A methionine, lying on a strand among isoleucines, a valine and a phenylalanine, marks a hydrophobic patch on the chaperone NapD from Thalassobaculum. Acidic side chains and proline-containing loops border the patch. The binder designed against this site is a nanobody.

Target sequence: MSAECHIASLLIQCRPTALEALAATIGAEPGVEVPITDPTGTLIAMLESPDQGTIADLAHRFTGLAGVLSCNLVFHGIDGEAGQPDPTALAGNGKAEGVDDERA

Starting nanobody: DVQLVESGGGLVQPGGSLRLSCAASGRTSSIQITGWFRQAPGKEREFVVAIYSNGNTADAVSLEGRFTISRDNAKNTVYLQINSLRPEDTAVYYCASPTFARDSSGRLRIAGDYWGQGTLVTVSS

Predicted complex (target, then binder):
């Protein structure tokens, strides 16, 4: 099992009528957040995963959801190698408790 | 704890160009993505383009590449270059930077959503 933490972002285009349901479904996936939506049918998802294969599987599955027109990977990096501190440690008096890949 | 201030809006003629700025202050190291949005009078806000901390970008397809986003890390400022302006580009332009933190199970979650107050772009024929 990889000790790496992959961070990825997907740009998803969808039918506008499906936007609300898709944002809810996609955001409910473990390791996925949807920080950006717009009512004209655009979503940006941020994914966290121990390996690239899981990211590819999620992208494939999201492409098949009803109302999705396209799903493209626009960002992929490995946490701690992007030159960024752990967001939890910086953003919110973060707890290093359950964080399994804490790297300063 | 993040503040965003847009500037650079104004009145331009069709075919012109304009550069908008989004200056960030506060806990800017928590920003992973900064996006530009716009809202024309009477319309819903729509996504324009975003830039990630590593420099990669995500563009709305309907804008045909007329919008170019860039970043100056030394100034904590994101820029939006708008070329070949059309009357339908008239809108208030906003920048936004969702922030992230890890929850108690160690997963990355949205922690905050910070928006500037907007800068008006008017394209008049």
């Amino acid at each position: 099992m990889s000790a790496e933490c992959h961070i990825a972002s997907l740009l998803i285009q969808c039918r506008p009528t499906a936007l609300e349901a898709l944002a809810a479904t996609i955001g409910a996936e473990p390791g996925v957040e949807v920080p950006i939506t717009d009512p004209t049918g655009t979503l940006i998802a941020m994914l966290e995963s121990p390996d690239q294969g899981t990211i590819a599987d999620l992208a494939h599955r999201f492409t098949g959801l009803a109302g999705v027109l396209s799903c493209n990977l626009v960002f992929h990096g490995i946490d701690g190698e992007a030159g960024q501190p752990d967001p939890t440690a910086l953003a919110g008096n973060g707890k290093a408790e359950g964080v399994d890949d804490e790297r300063a | 704890d993040v503040q965003l201030v847009e500037s650079g809006g104004g009145l331009v003629q069709p075919g012109g160009s304009l550069r908008l700025s989004c200056a960030a202050s506060g806990r800017t190291s928590s920003i992973q993505i900064t996006g530009w949005f716009r809202q024309a009078p009477g319309k819903e806000r729509e996504f324009v383009v975003a830039i990630y901390s590593n420099g990669n970008t995500a563009d709305a397809v309907s804008l045909e590449g007329r919008f170019t986003i860039s970043r100056d890390n030394a100034k904590n400022t994101v820029y939006l270059q708008i070329n070949s302006l059309r009357p339908e580009d008239t809108a208030v332009y906003y920048c936004a930077s969702p922030t992230f933190a890890r929850d108690s199970s160690g997963r990355l979650r949205i922690a905050g959503d910070y928006w500037g107050q907007g800068t008006l772009v008017t394209v008049s024929s």

Binding has not been measured; all structures and effects here are computed predictions. Numbering runs sequentially along each chain, without an antibody scheme, and every replacement is in the nanobody.

In the starting model, the nanobody's I33, F37 and F47 gather around the target's I36, and I33 and F47 also reach its I44. CDR2 lies against the target's S9, L11, V74 and F75. CDR3 covers the target's P35 and M46 and forms salt bridges with its E33, E48 and D79. Each design is built on, and compared with, the best design so far, initially this one.

A to Q at position 101 is predicted to be very damaging. This CDR3 alanine only grazes the target's T88, and with glutamine the complex cannot be modelled reliably. So faint a contact does not explain the loss.

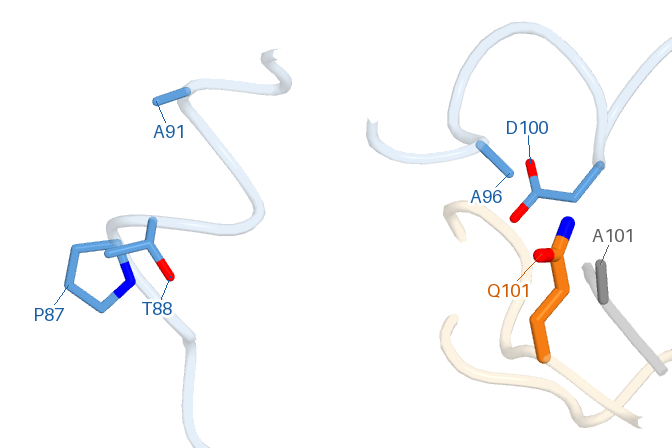
A to Q at position 101 near the target's P87, T88 and A91, with the old side chain gray, the new one orange and target residues blue. Throughout, dashed lines are the polar contacts of just the one model drawn; the text counts only contacts that most of the models share.

With L to E at position 108, predicted affinity decreases sharply. The CDR3 leucine rests against the target's E48 and hydrogen bonds to it through the backbone. The glutamate version has no dependable placement, but repulsion between neighbouring carboxylates is a plausible cause.

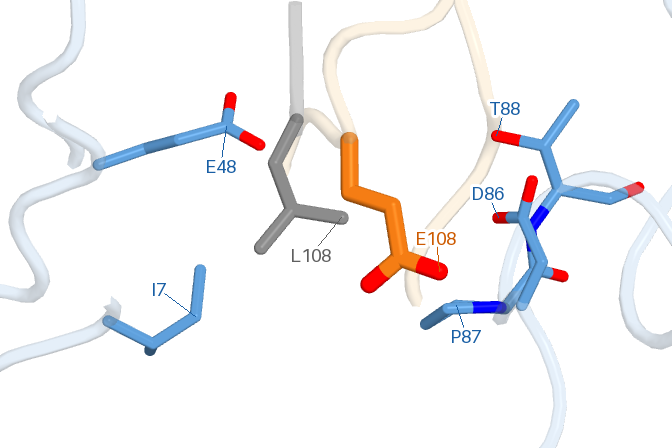
L to E at position 108, laid onto the earlier pose beside the target's I7 and E48.

A to S at position 50 is predicted to impair binding severely. The alanine, in CDR2, lightly touches the target's I44, whereas serine leaves the binding mode uncertain. A hydroxyl may be costly beside a hydrocarbon side chain that offers it no hydrogen bond.

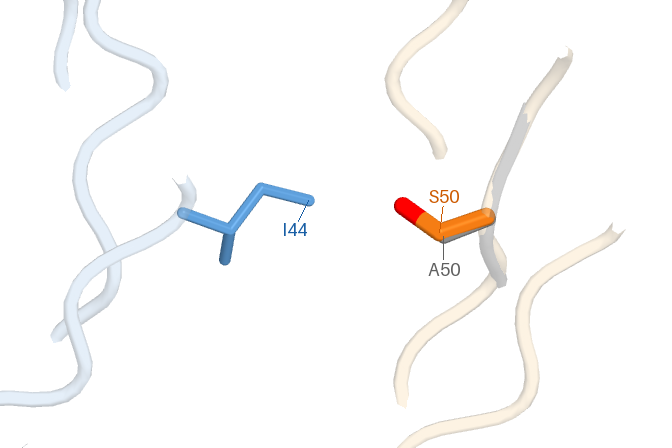
A to S at position 50, laid onto the earlier pose beside the target's I44.

The next design combines G to L at position 106 with L to W at position 108, and predicted affinity falls steeply. Both original CDR3 residues sit by the target's E48, the glycine only just in contact. No convincing complex emerges. Added bulk could crowd the loop, though neither replacement can be blamed individually.

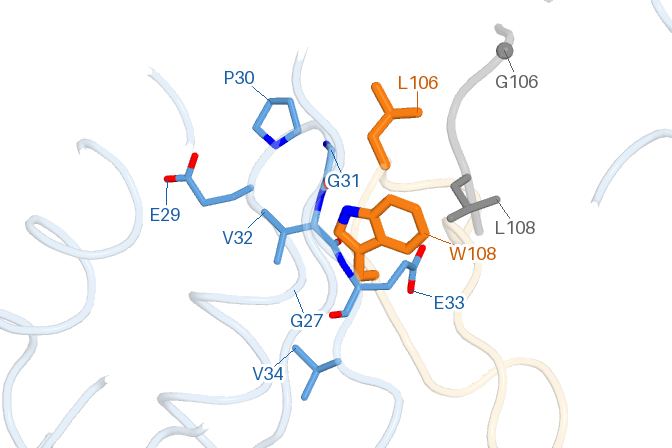
G to L at position 106 and L to W at position 108, laid onto the earlier pose near the target's P30, G31 and E33.

R to Y at position 109 is predicted to be highly damaging. The CDR3 arginine forms a salt bridge with the target's E33, which neutral tyrosine cannot reproduce. Losing that attraction may be why the model finds no secure fit.

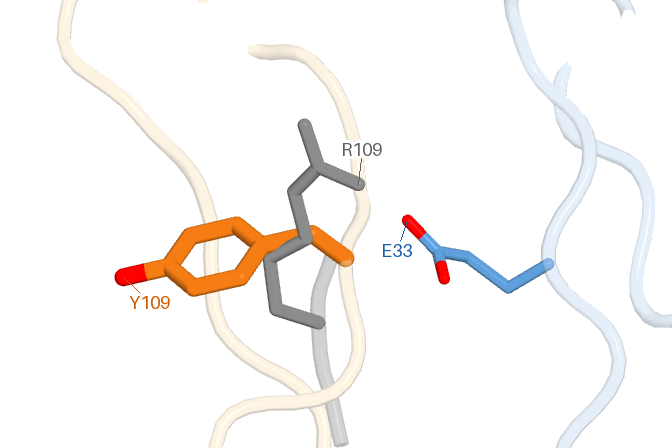
R to Y at position 109, with the target's E33.

Together, A to Y at position 58 and S to R at position 105 are predicted to impair binding. The alanine, in CDR2, contacts the target's L11, while the CDR3 serine has no consistent partner. Both new side chains are much larger, but the resulting pose is too uncertain to show whether either clashes.

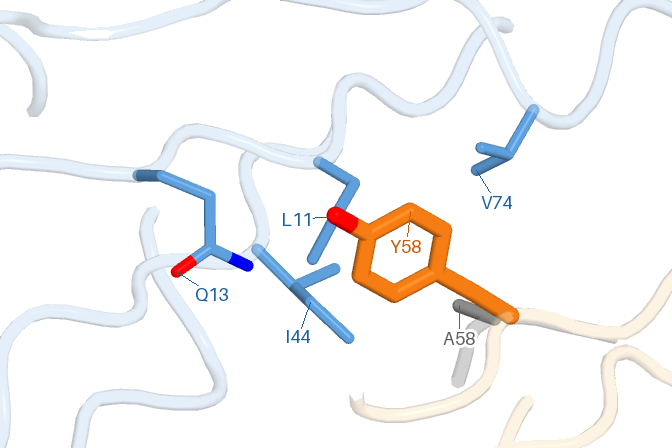
A to Y at position 58, laid onto the earlier pose near the target's L11, I44 and V74.

Y to N at position 52, paired with A to L at position 101, brings a large decrease in predicted affinity. The CDR2 tyrosine hydrogen bonds to the target's S9 and lies against its V74 and F75, a surface asparagine is probably too short to cover. However, the new complex is unreliable, and position 101 has already proved sensitive, so either replacement could be responsible.

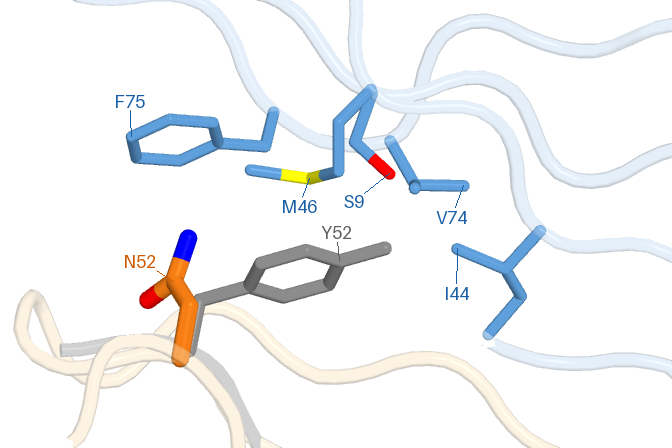
Y to N at position 52, laid onto the earlier pose near the target's S9, V74 and F75.

For L to A at position 108, predicted affinity decreases, though less than with glutamate. Alanine keeps the backbone group that bonds to the target's E48, yet gives no trustworthy pose. This suggests that the side chain contributes too, perhaps by shaping the loop.

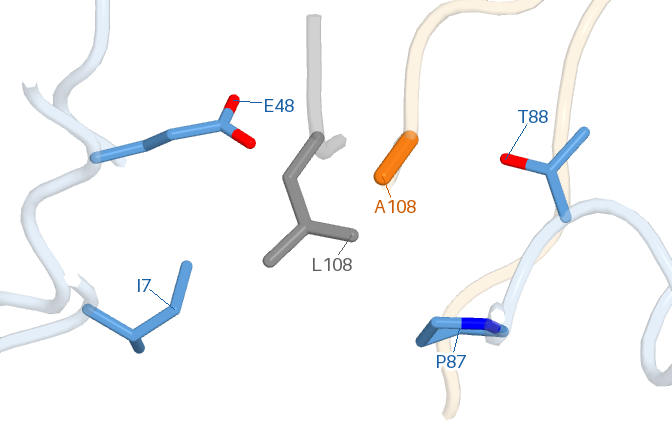
L to A at position 108, laid onto the earlier pose beside the target's I7 and E48.

F to D at position 100 is predicted to impair binding greatly. The phenylalanine ring in CDR3 covers the target's P35 and M46; with aspartate, the model cannot settle on an arrangement. A short, charged group probably leaves that nonpolar surface uncovered and is expensive to bury.

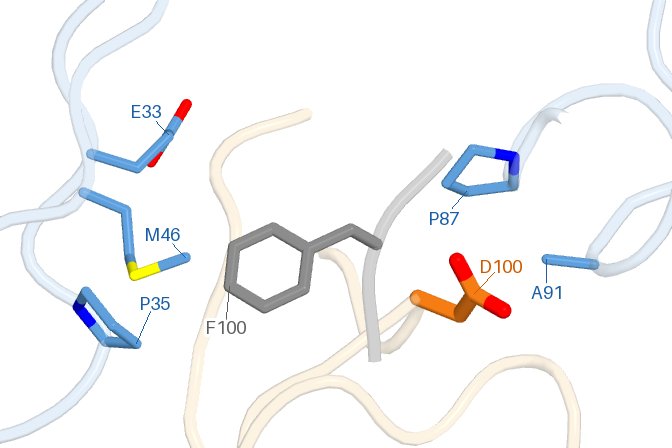
F to D at position 100, laid onto the earlier pose near the target's P35 and M46.

S to D at position 29 is predicted to be advantageous, and this becomes the best design so far. The CDR1 serine brushes the target's Q84, while aspartate has no lasting contact. The pose shifts, bringing the nanobody's E46 against the target's T40 and its N56 against the target's F75. Any benefit therefore seems indirect.

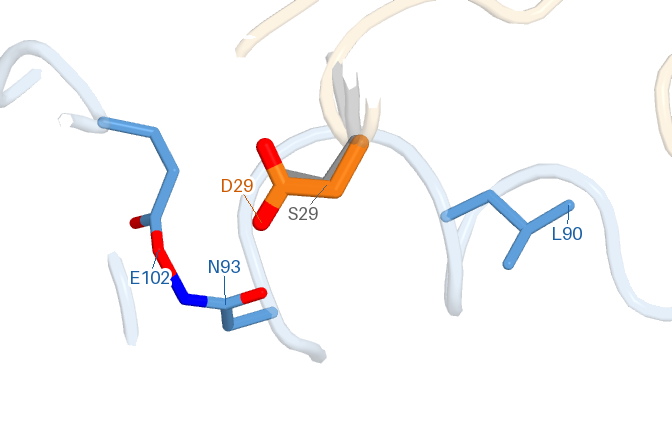
S to D at position 29, with the old binder laid onto the new pose, near the target's L90 and N93.

With D29 carried forward, R to N at position 27 and Y to F at position 52 lower predicted affinity markedly. Neither residue at position 27, in CDR1, engages the target steadily. In a shifted pose, phenylalanine still meets the target's S9, V74 and F75, but trades its M46 for its I44 and loses the hydrogen bond to S9. The missing hydroxyl is a likely cause, although this pair cannot isolate it.

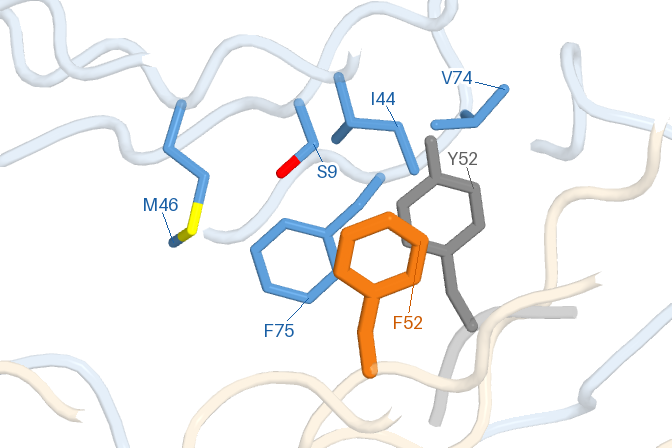
Y to F at position 52, among the target's S9, I44, M46, V74 and F75.

Y to W at position 52 is predicted to be damaging. Tryptophan keeps a hydrogen bond to the target's S9, but it too exchanges contact with M46 for I44. The pose moves, and the nanobody's N56 leaves the target's F75. Apparently the shape of the ring matters as well as the hydrogen bond.

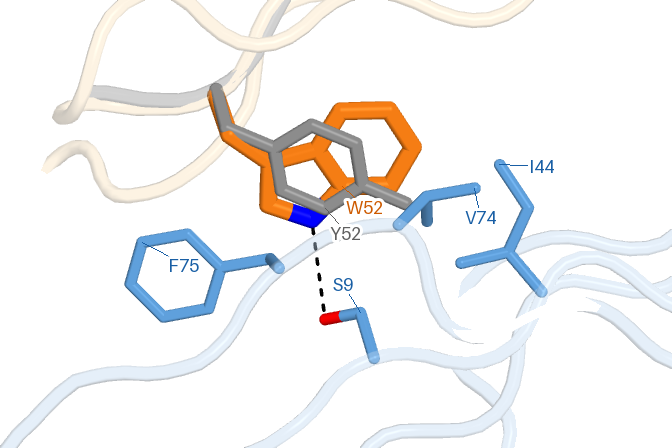
Y to W at position 52, with the old binder laid onto the new pose, beside the target's S9, I44, V74 and F75.

R to Y at position 107 and I to K at position 110, both in CDR3, are predicted to improve binding, giving a new best design so far. Tyrosine lies against the target's P30 and G31, which arginine only skimmed. Lysine preserves isoleucine's packing on the target's E33 and P35, and adds hydrogen bonds from its own backbone to E33 and to the backbone of P35.

As the pose adjusts, the nanobody's R109 bonds to the backbone of the target's V32. Meanwhile the nanobody's E46 leaves the target's T40, its A58 leaves L11, and its N56 loses a hydrogen bond to the V74 backbone. A closer CDR3 fit may outweigh these losses, but the credit belongs to the pair, and both are kept.

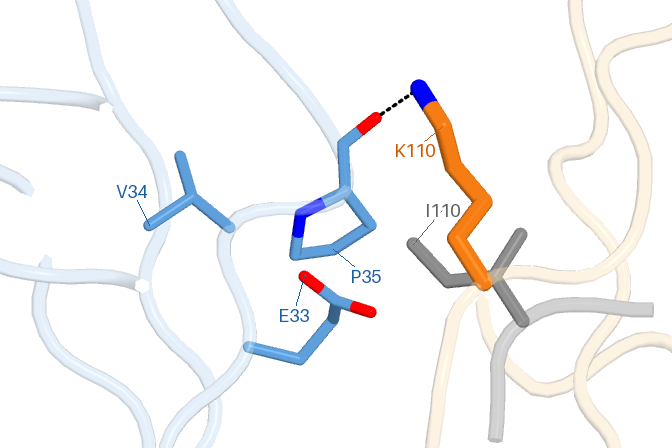
I to K at position 110, beside the target's E33, V34 and P35.

Predicted affinity decreases substantially with D to Y at position 29. Unlike aspartate, tyrosine reaches the target's L90, and in the shifted pose the nanobody's R109 forms a salt bridge with the target's E33. However, the nanobody's I33 loses the target's I36 and I44. A peripheral contact seems to come at the expense of central packing.

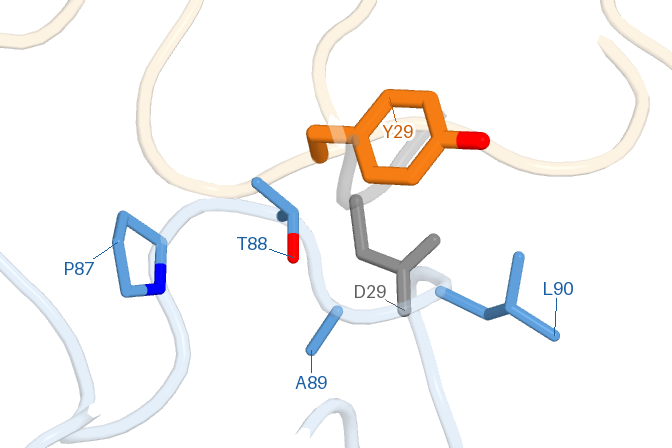
D to Y at position 29, with the old binder laid onto the new pose, near the target's T88, A89 and L90.

Y to F at position 52, this time alone, is predicted to be severely damaging. Tyrosine's contacts with the target's S9, M46, V74 and F75 give way to an uncertain pose. Since only the hydroxyl is removed, this strengthens the case that its hydrogen bond to S9 matters.

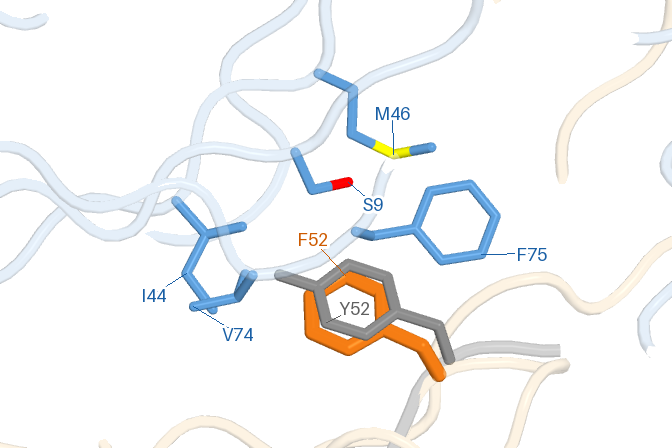
Y to F at position 52, shown with the target's S9, M46, V74 and F75.

Combining G to P at position 55 with Y to H at position 107 is predicted to impair binding heavily. The CDR2 glycine has no regular target contact, while the tyrosine covers the target's P30 and G31. No reliable complex results. Proline might distort CDR2, or histidine might cover the target loop less well; the effects cannot be separated.

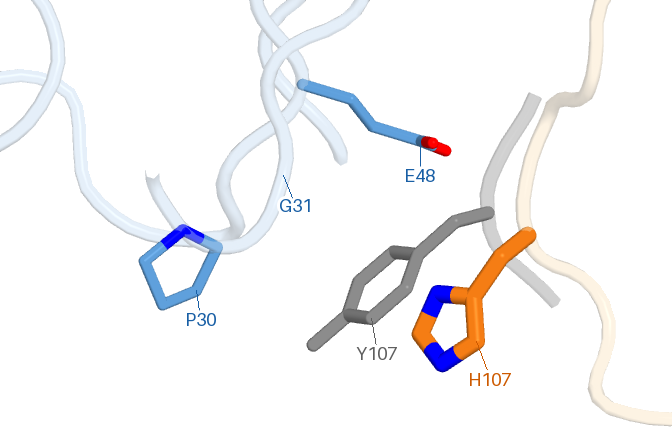
Y to H at position 107, near the target's P30, G31 and E48.

After K to H at position 110, predicted affinity is far lower. The nanobody adopts a different pose, in which histidine retains packing on the target's P35 but loses the E33 contact and lysine's hydrogen bonds. A short, rigid ring may fit here less readily than a flexible aliphatic chain.

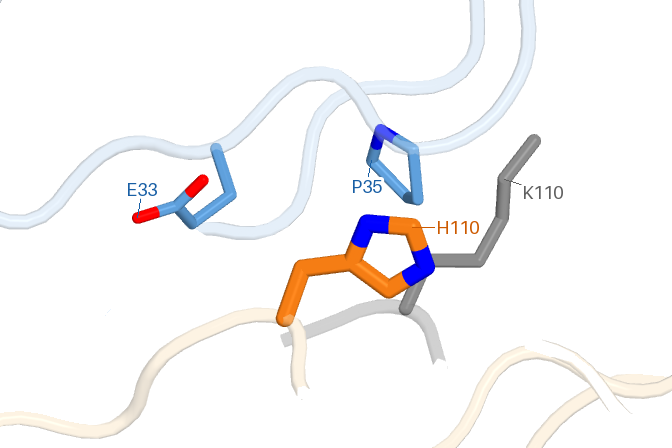
K to H at position 110, with the target's E33 and P35.

L to N at position 108 is predicted to be advantageous and is kept in the best design so far. Leucine packs against the target's E48, whereas asparagine, in a shifted pose, only brushes E33 and E48. These lighter contacts do not explain the gain. A neutral polar group may suit the acidic surroundings, although the earlier replacements here were made before the neighbouring residues changed.

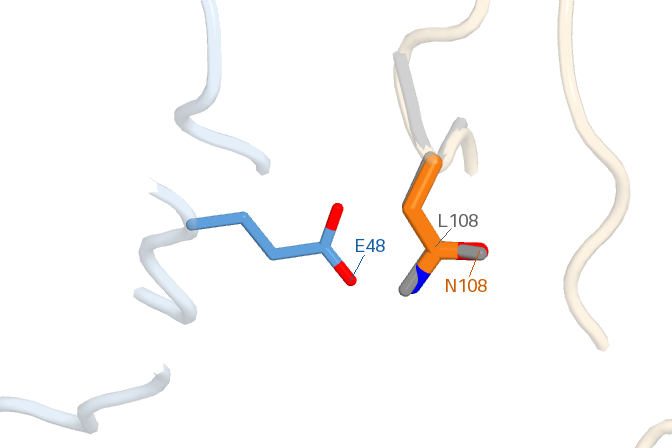
L to N at position 108, with the old binder laid onto the new pose, beside the target's E48.

A to V at position 58 is predicted to be tolerated, with essentially no change. Alanine now touches the target's V74, and valine also reaches its L11 as the pose shifts. The extra hydrophobic contact brings no evident benefit, so alanine stays.

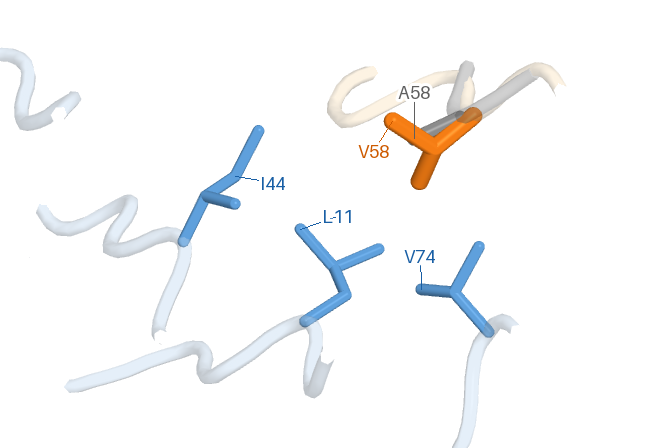
A to V at position 58, with the old binder laid onto the new pose, near the target's L11, I44 and V74.

The best design overall carries S to D at position 29, R to Y at position 107, L to N at position 108 and I to K at position 110. It is predicted to bind far better than the starting nanobody, and its interface is modelled with confidence.

Final nanobody: DVQLVESGGGLVQPGGSLRLSCAASGRTDSIQITGWFRQAPGKEREFVVAIYSNGNTADAVSLEGRFTISRDNAKNTVYLQINSLRPEDTAVYYCASPTFARDSSGYNRKAGDYWGQGTLVTVSS

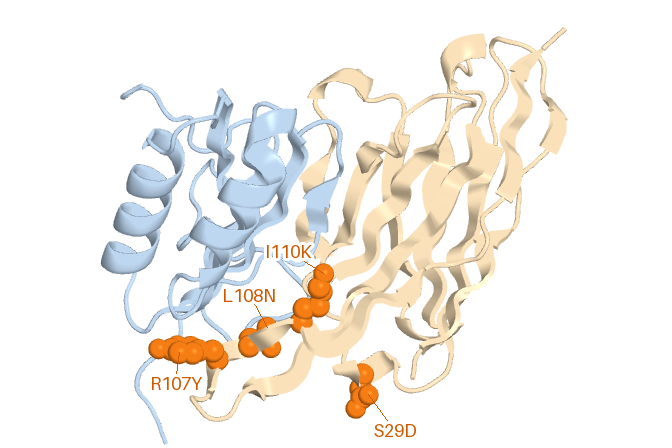
The whole final complex, with the target pale blue, the binder pale orange and side chains that differ from the start as orange spheres.

For this target, the predictions favor nonpolar cover over the central patch. The nanobody's I33, F37 and F47, none of them varied here, cover the target's I36 and I44, and its F100 covers P35 and M46. Position 52 prefers tyrosine, whose ring meets the target's M46, V74 and F75 while its hydroxyl can bond to S9. Alanine serves at positions 50 and 101, and alanine or valine at 58.

Around the edge, the predictions favor basic and polar residues. The nanobody's R102 pairs with the target's E48, and its R109 bonds to the backbone at the target's G27 and V32. Y107 and K110 of the binder together follow the target from P30 to P35, with asparagine favored at position 108 and aspartate, apparently indirectly, at 29.

The replacements to avoid, by these predictions, are acidic residues at positions 100 and 108, phenylalanine or tryptophan at 52, serine at 50, glutamine at 101, tyrosine at 29 or 109, and histidine at 110. New contacts at the periphery appear to be worth little if they disturb the hydrophobic centre.